A site that mixes flexible, positively charged side chains with exposed leucines poses two chemical problems at once: a binder must cover the nonpolar surface while compensating any charge it takes out of water. Here the site lay on a bacterial polymerase beta nucleotidyltransferase domain-containing protein, and the binder was a nanobody.

Target sequence: MSSFADQRKKRLRTELDRLVERLVALYQPERVIVFGSLAHDQVGDWSDLDIAVIKQTNLPFLDRLLEVSLLVKPKVAADIVVYTPQEYKDMKQDGGSFVDEIERGRVVYDAERASVA

Starting nanobody: QVQLQESGGGLVQAGGSLRLSCAVSGITFPIDAWYWYRQAPGKQRELVAIIDSNFPIYYADSAKGRFTISRDNTKNTVYLQMDNLKPEDTAVYYCNADTEDDDYWGQGTQVTVSS

Predicted structure:
């Protein structure tokens, strides 16, 4: 008998695939990284989907979140954050537990690798 | 129960045209977006086109200039007009209807383009 956590994990993976495909087609990010519990196969009953999107943009941080929310319309509880390449580079140089968590995540889309493939 | 039915596939010679349709029944809430996908034998499924109420229409590079996606909201139907078909377009074509709560898949329709 599957646990609620196993069912949640399947739902999060299905939703991740949908969100990434939509982001790539409509937002054209430079990179998409899943992190947190799904990235480490540690999904509990109420786990959220945690996604970092690297995208060059002139919008302020909160306006990016609104734009992405309207675009992807997550069907599960999800935290999606958007950083520019320079912002992400600066975060990595400064360090911290949050950027370390993103760096331990799984890159699920990278525009440079997609263009080679 | 929500059901999607693709139609309009078949055999056509290169340079020909086909118009695919996908109708949904059993739905009582809005469809936010429609997708067309295709899958050739031995290949991964690939996205062909998106029509979304809030965003510009998307076409994959392989489809741009040859395929046109459209919708008829009064019939809950999406179309894919495929012109100047090539043997590389041979695949099973699937529609996907995306709603706020979930998305729904059709069973697919075969398109075969002979040289």
């Amino acid at each position: 008998m599957s646990s609620f956590a196993d069912q949640r994990k399947k739902r999060l993976r299905t939703e991740l695939d949908r969100l990434v495909e939509r982001l790539v087609a409509l937002y054209q990010p430079e990179r998409v990284i899943v992190f947190g519990s799904l990235a480490h196969d540690q999904v509990g009953d109420w786990s959220d989907l945690d996604i970092a999107v690297i995208k060059q943009t002139n919008l302020p941080f909160l306006d990016r979140l609104l734009e992405v929310s309207l675009l992807v319309k997550p069907k599960v509880a999800a935290d999606i954050v958007v950083y520019t390449p320079q912002e992400y580079k600066d975060m990595k140089q400064d360090g911290g537990s949050f950027v370390d968590e993103i760096e331990r995540g799984r890159v699920v889309y990278d525009a440079e690798r997609a263009s080679v493939a | 129960q929500v059901q999607l039915q693709e139609s309009g596939g078949g055999l056509v010679q290169a340079g020909g045209s086909l118009r695919l349709s996908c109708a949904v029944s059993g739905i009582t809430f809005p469809i936010d977006a429609w997708y067309w996908y295709r899958q050739a034998p031995g290949k991964q499924r690939e996205l062909v086109a998106i029509i979304d109420s809030n965003f510009p229409i998307y076409y994959a590079d392989s489809a741009k200039g040859r395929f046109t996606i459209s919708r008829d909201n009064t019939k809950n139907t999406v179309y894919l007009q495929m012109d100047n078909l090539k043997p590389e377009d041979t695949a099973v074509y699937y529609c996907n209807a995306d709603t706020e709560d979930d998305d729904y898949w059709g069973q697919g329709t075969q398109v075969t383009v002979s040289s």

However plausible, all structures and binding effects described here were computed rather than measured. Each trial edited the incumbent, the best nanobody so far.

Trial 1 made N54D + D98W. Binder Asn54 grazed target Lys73, while Asp98 formed salt bridges with target Arg18 and Lys75. Predicted affinity was essentially unchanged, and the starting design stayed. Asp54 now paired with target Lys73, Trp98 lay against target Arg18, Arg22 and Lys73, and binder Asp103 picked up a salt bridge to Arg18. These gains may have offset the lost ion pairs.

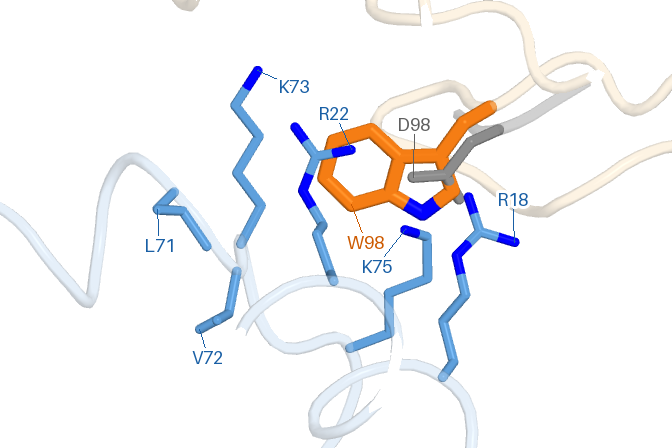
D98W beside target Arg18, Arg22, Lys73 and Lys75, with the old side chain gray, the new one orange and target residues blue. In every panel, a dashed line is a polar contact in that particular model; the text counts only contacts that most of the models share.

Trial 2, D32W + N54W, replaced binder Asp32, which paired with target Lys73, and Asn54, which brushed the same lysine. The modelled interface deteriorated. No reliable pose emerged, so new contacts could not be assigned, but two bulky indoles may have been a poor exchange for a complementary charge.

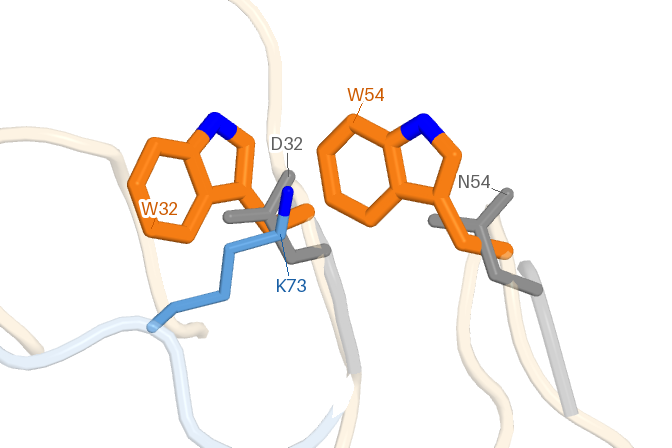
D32W + N54W beside target Lys73.

In trial 3, D52I + F55E altered the binder's Asp52 salt bridge to target Arg22 and its Phe55 contact with target Leu70 and Leu71. The pair was computed to be unfavorable. The variant could not be placed with confidence. A hydrocarbon facing arginine and a carboxylate facing leucines were both plausible mismatches.

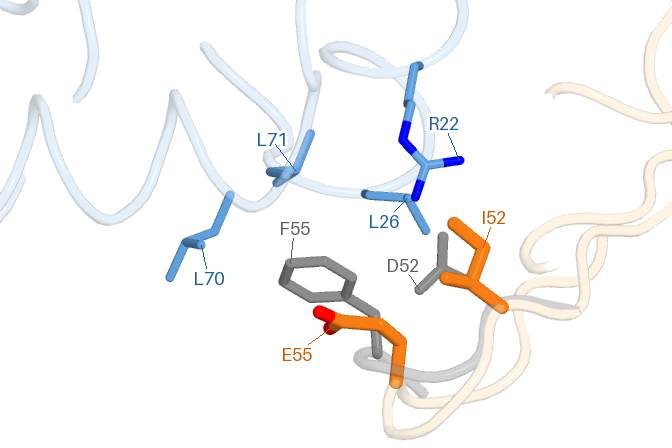
D52I + F55E laid onto the earlier pose, near target Arg22, Leu26, Leu70 and Leu71.

Trial 4 combined F55Y + T99G. Binder Phe55 rested on target Leu70 and Leu71, and Thr99 made a backbone hydrogen bond to target Lys75. Predicted affinity decreased, and the pose was uncertain. Glycine can still form backbone hydrogen bonds, so a looser CDR3 loop was one possible cause; the added tyrosine hydroxyl was another.

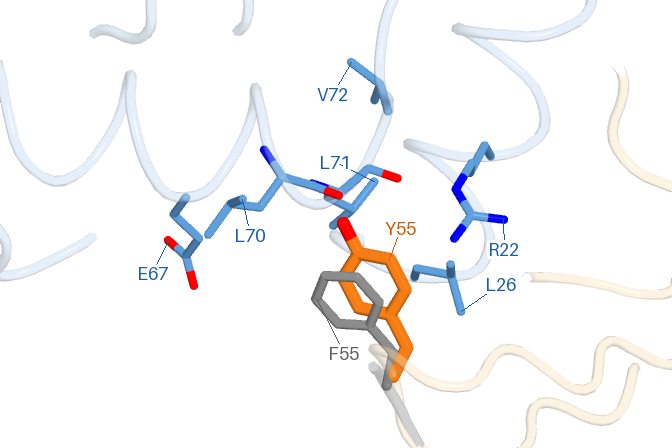
F55Y superimposed on the earlier pose, near target Glu67, Leu70 and Leu71.

Trial 5, F55H + Y58V, changed two aromatic residues in the binder's CDR2 loop: Phe55, on target Leu70 and Leu71, and Tyr58, on target Ala25. The modelled interface deteriorated, leaving no dependable geometry. Valine may have been too short to reach Ala25, though its effect could not be separated from that of histidine.

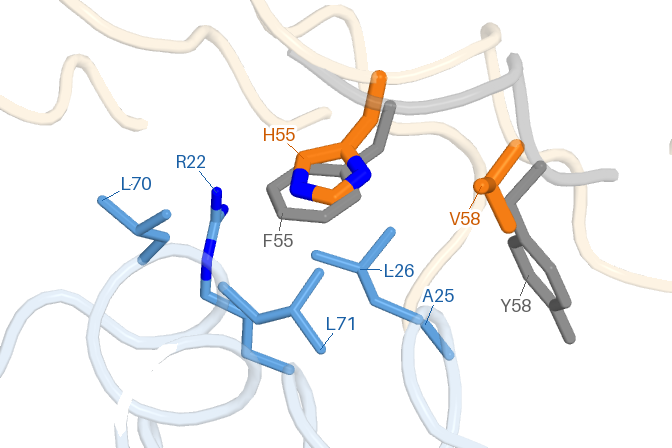
F55H + Y58V with target Ala25, Leu26, Leu70 and Leu71.

With D32I + Y58R, trial 6 replaced the binder aspartate paired with target Lys73 and the tyrosine covering target Ala25. This was computed to be unfavorable. No clear binding mode resulted. Isoleucine cannot form a salt bridge, and arginine added positive charge near an already basic site, so either could have contributed.

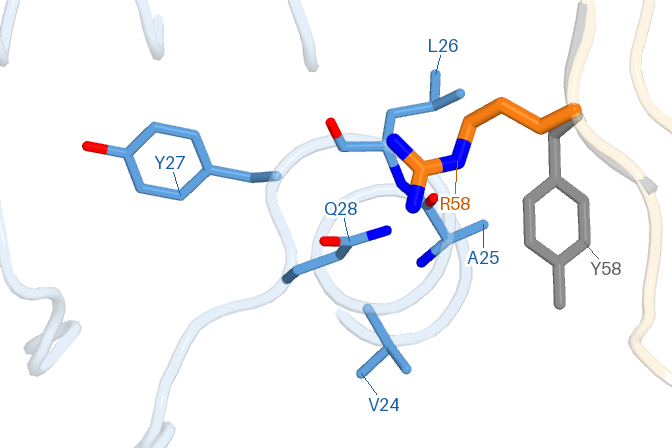
Y58R laid onto the earlier pose, beside target Val24 through Gln28.

Trial 7 introduced I50V + D101R. Binder Ile50 sat against target Leu26, while Asp101 lightly touched target Lys75. Predicted affinity decreased. With no trustworthy pose, a thinner hydrophobic contact and repulsion from the lysine remained conjectures.

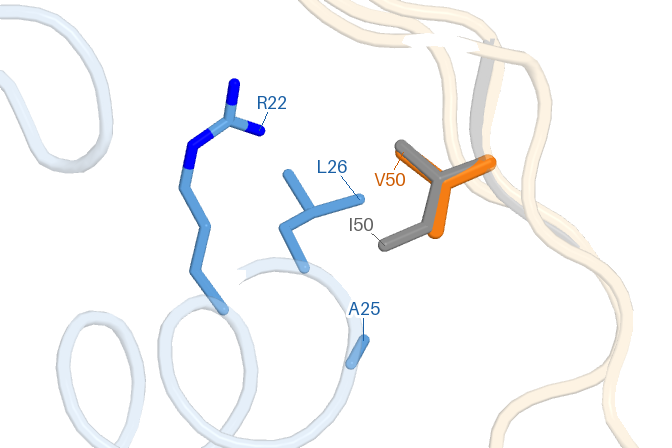
I50V overlaid on the earlier pose, with target Arg22, Ala25 and Leu26.

Trial 8, D32N + T99S, edited the binder's salt-bridge partner for target Lys73 and its backbone hydrogen-bond partner for target Lys75. The modelled interface deteriorated, and the nanobody's placement became doubtful. Both substitutions were conservative, which suggested that the charge of Asp32, the branching of Thr99, or both mattered.

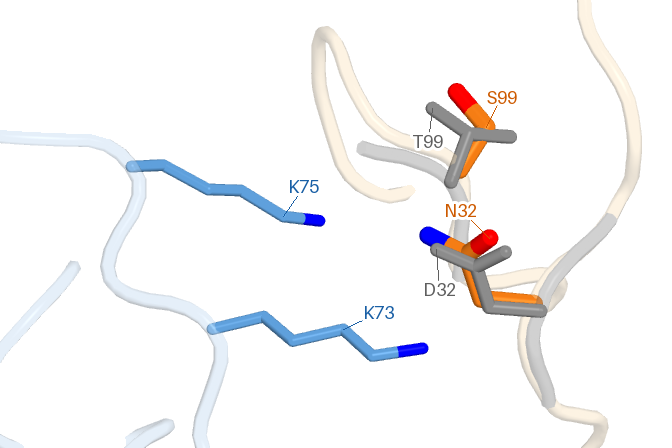
D32N + T99S laid onto the earlier pose, beside target Lys73 and Lys75.

Trial 9 made D52W + E100S + D102W. Binder Asp52 paired with target Arg22, and Glu100 and Asp102 skimmed target Lys75. The set was computed to be unfavorable. New contacts were unresolved, but removing three carboxylates probably reduced electrostatic attraction to this basic surface.

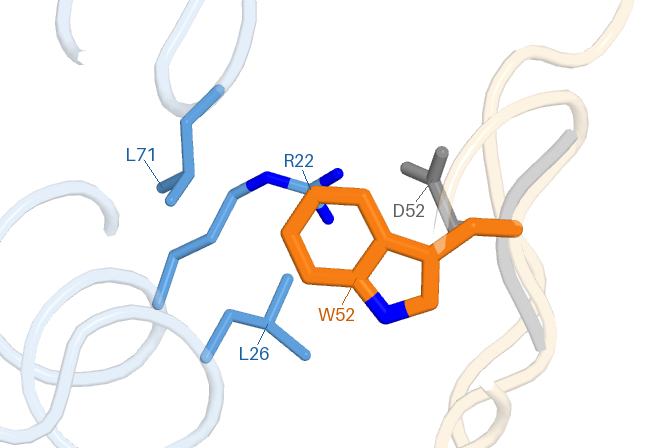
D52W superimposed on the earlier pose, near target Arg22, Leu26 and Leu71.

In trial 10, D32R + F55Y reversed the binder charge paired with target Lys73 and added a hydroxyl to the ring on target Leu70 and Leu71. Predicted affinity decreased, with no convincing pose. Every replacement of binder Asp32 had accompanied a decline, consistent with a preference for an acid there, although none was tested alone.

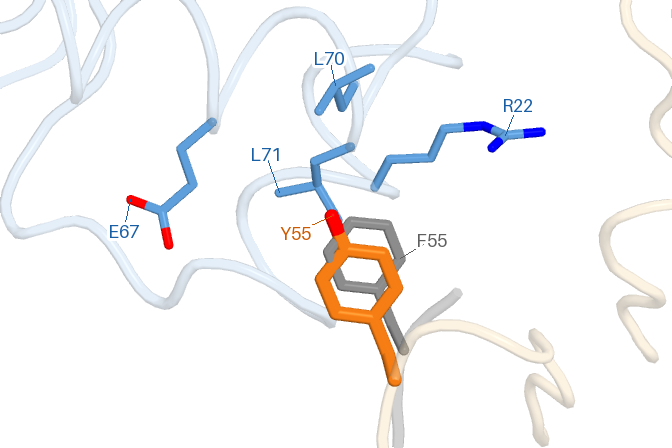
F55Y with target Arg22, Glu67, Leu70 and Leu71.

Trial 11 was Y35D + D98S + T99Y. Binder Tyr35 hydrogen-bonded to target Arg22, Asp98 bridged target Arg18 and Lys75, and Thr99 made a backbone hydrogen bond to that lysine. The modelled interface deteriorated. The geometry was unsettled, perhaps because aspartate lacked tyrosine's reach and serine offered little in place of the salt bridges.

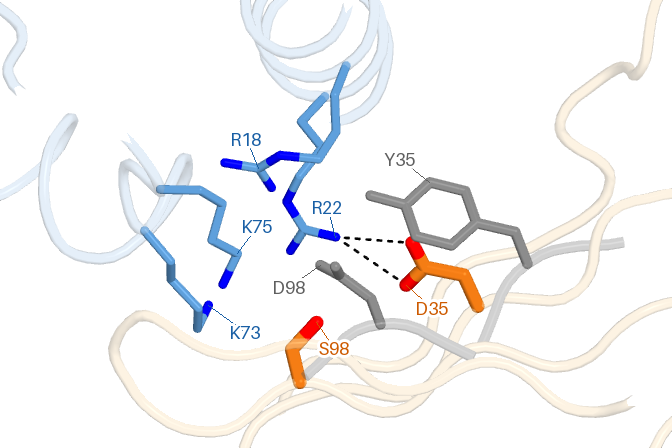
Y35D + D98S with target Arg18, Arg22, Lys73 and Lys75.

Trial 12, F55L + Y58D + D98T, changed the binder's contacts with target Leu70 and Leu71, with Ala25, and with Arg18 and Lys75, respectively. The combination was computed to be unfavorable and gave no reliable pose. Putting a charge against alanine or giving up the ion pairs might have been responsible.

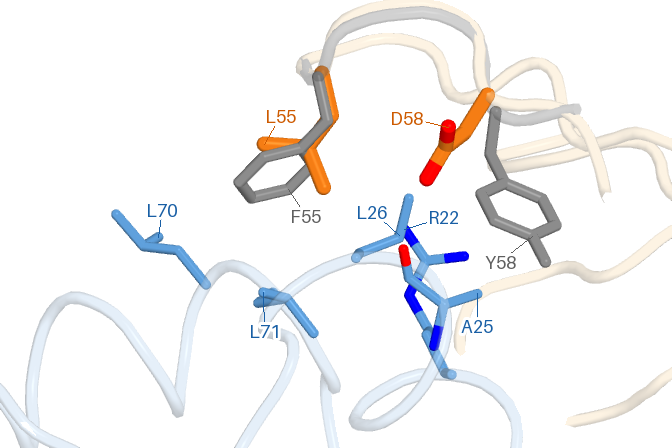
F55L + Y58D laid onto the earlier pose, near target Ala25, Leu70 and Leu71.

Trial 13 applied I50F + F55L to the binder residues lying on target Leu26 and on target Leu70 and Leu71. Predicted affinity decreased. The complex was too uncertain to yield contacts, but both positions stayed hydrophobic, so shape seemed a likelier cause than polarity.

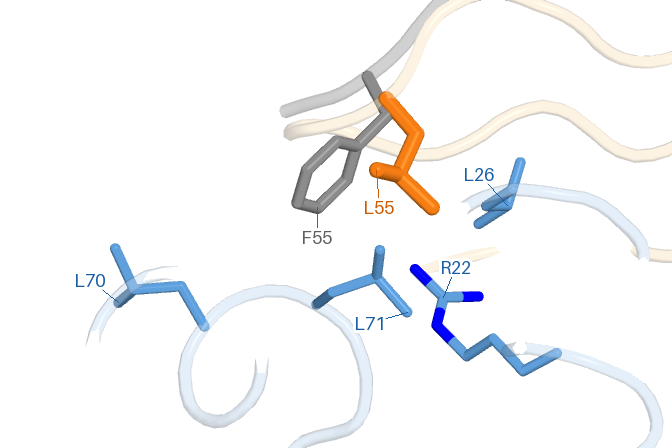
F55L overlaid on the earlier pose, with target Leu26, Leu70 and Leu71.

Trial 14 combined F55W + D103Q. Binder Phe55 lay on target Leu70 and Leu71, while Asp103 in CDR3 only grazed target Arg18 and Lys75. The modelled interface improved greatly, and this variant became the incumbent. Trp55 rested on target Leu71, and Gln103 settled against target Arg18. The longer, neutral glutamine may have fitted better along the arginine, or the indole may have covered the leucine well; the trial did not distinguish them.

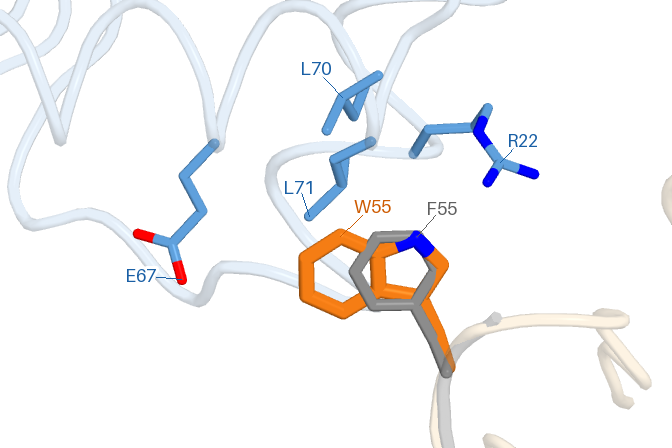
F55W with target Arg22, Glu67, Leu70 and Leu71.

Trial 15 added S53D + E100R to that incumbent. Binder Ser53 had no persistent target contact, and Glu100 brushed target Lys75. Predicted affinity increased, and both edits were carried forward. Asp53 still lacked a steady partner, and Arg100 only brushed the same lysine, so the contacts did not explain the gain.

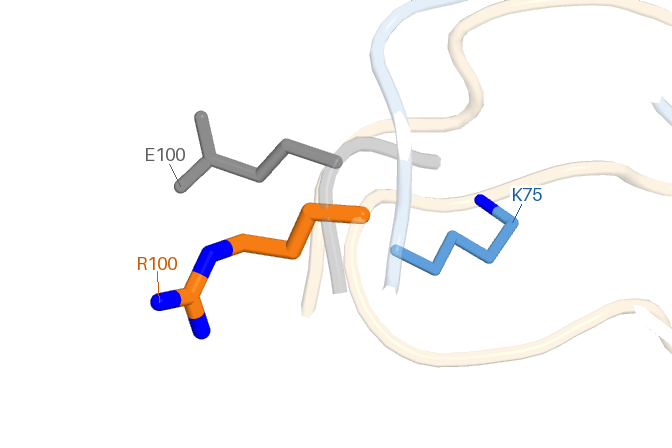
E100R beside target Lys75.

Trial 16 made Y35G + Y58R. In the incumbent, binder Tyr35 both hydrogen-bonded to and leaned on target Arg22, while Tyr58 covered target Ala25. The modelled interface deteriorated sharply, and the edits were dropped. No credible pose remained. Glycine could supply neither side-chain interaction with Arg22, and arginine may have been a poor cover for a small nonpolar patch.

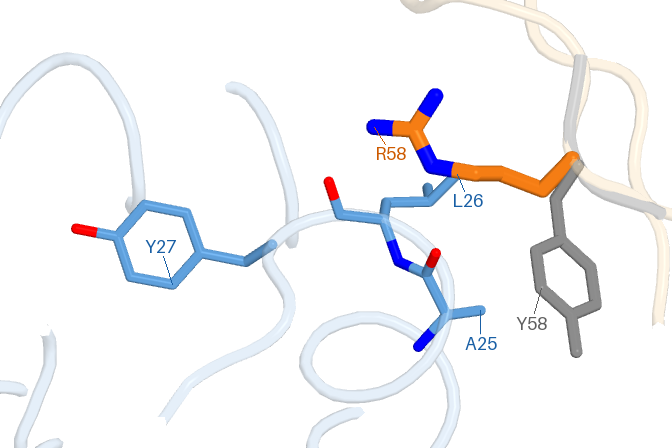
Y58R laid onto the earlier pose, near target Ala25, Leu26 and Tyr27.

In trial 17, W55F + I57P changed binder Trp55, which touched target Leu71, and Ile57, which had no lasting contact. The pair was computed to be about neutral, so the incumbent stayed. Phe55 again reached target Leu70 and Leu71. This hinted that Gln103 mattered more than tryptophan in trial 14, although the accompanying proline prevented a clean comparison.

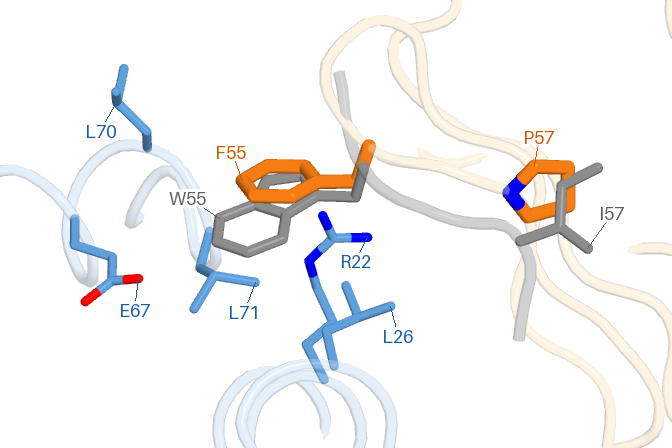
W55F + I57P with target Leu26, Leu70 and Leu71.

Trial 18 was W34F + N54I + W55G. Binder Trp34 had no steady target partner, Asn54 grazed target Lys73, and Trp55 lay on target Leu71. Predicted affinity increased, and all three edits entered the incumbent. Phe34 and Gly55 made no stable contact and Ile54 still only grazed the lysine, but binder Pro56 now pressed against target Leu26. Glycine may have let CDR2 shift to bring the proline in, though no single edit could be credited.

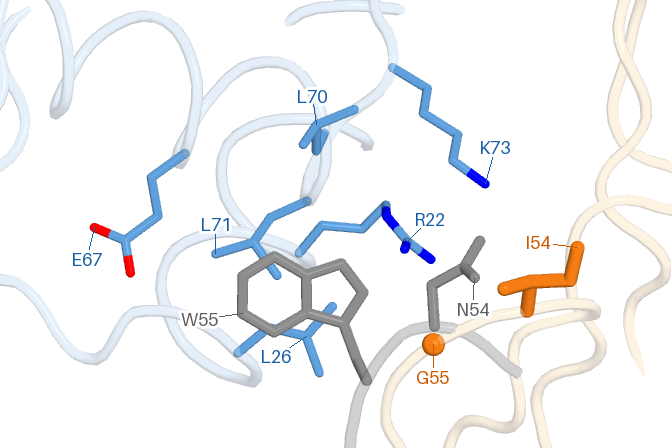
N54I + W55G with target Leu26, Leu70, Leu71 and Lys73.

Trial 19 introduced D52E + P56G + D101E. Binder Asp52 paired with target Arg22, Pro56 rested on target Leu26, and Asp101 skimmed target Arg11 and Lys75. The set was computed to be strongly unfavorable, and the incumbent was retained. The variant had no dependable pose. Because charge was conserved, altered carboxylate reach or the loss of proline's packing and rigidity seemed the likely cause.

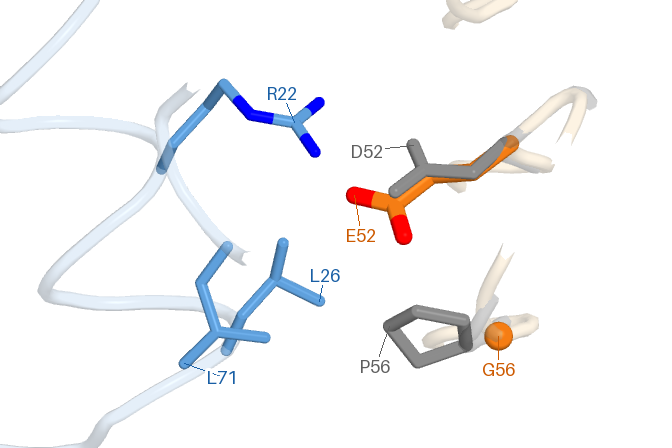
D52E + P56G laid onto the earlier pose, near target Arg22, Leu26 and Leu71.

The best design overall came from trial 18 and differed from the start by W34F + S53D + N54I + F55G + E100R + D103Q. Its modelled interface was greatly improved over the starting one, though predicted with only moderate confidence.

Final nanobody: QVQLQESGGGLVQAGGSLRLSCAVSGITFPIDAFYWYRQAPGKQRELVAIIDDIGPIYYADSAKGRFTISRDNTKNTVYLQMDNLKPEDTAVYYCNADTRDDQYWGQGTQVTVSS

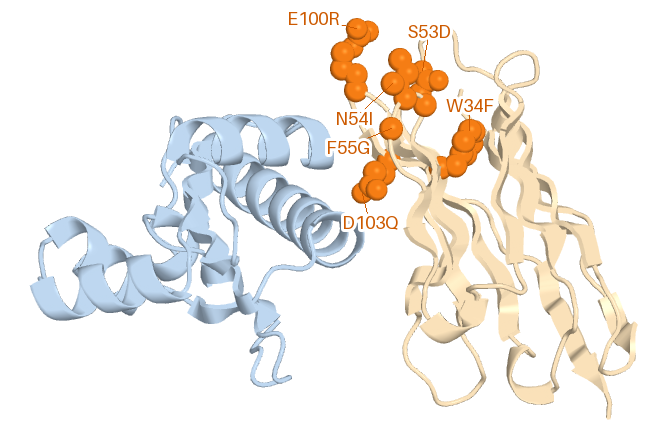
The final complex, with the target pale blue, the binder pale orange and side chains that differ from the start as orange spheres.

The predictions favored a binder that met this target's basic residues with well-placed partners: short acids at binder Asp52, for target Arg22, and at Asp98, for target Arg18 and Lys75. Binder Tyr35 gave target Arg22 both a ring and a hydrogen bond, Thr99 held target Lys75 through a backbone hydrogen bond, and neutral Gln103 lay along target Arg18. Nonpolar cover came from binder Tyr58 on target Ala25 and Pro56 on target Leu26. In the binder's framework, Tyr37 and Leu47 rested against target Glu21, the tyrosine also hydrogen-bonding to it, though neither was varied.

The predictions also favored keeping binder Asp32 and Ile50, although neither was among the final design's main contacts. Position 55 did not always need a ring, since glycine served alongside Phe34 and Ile54. Because edits always came in groups, each preference remained an inference. What the predictions disfavored were combinations that replaced binder Tyr35 or Tyr58, removed several acids at once, changed the charge or length of Asp52, or substituted Pro56 or Thr99.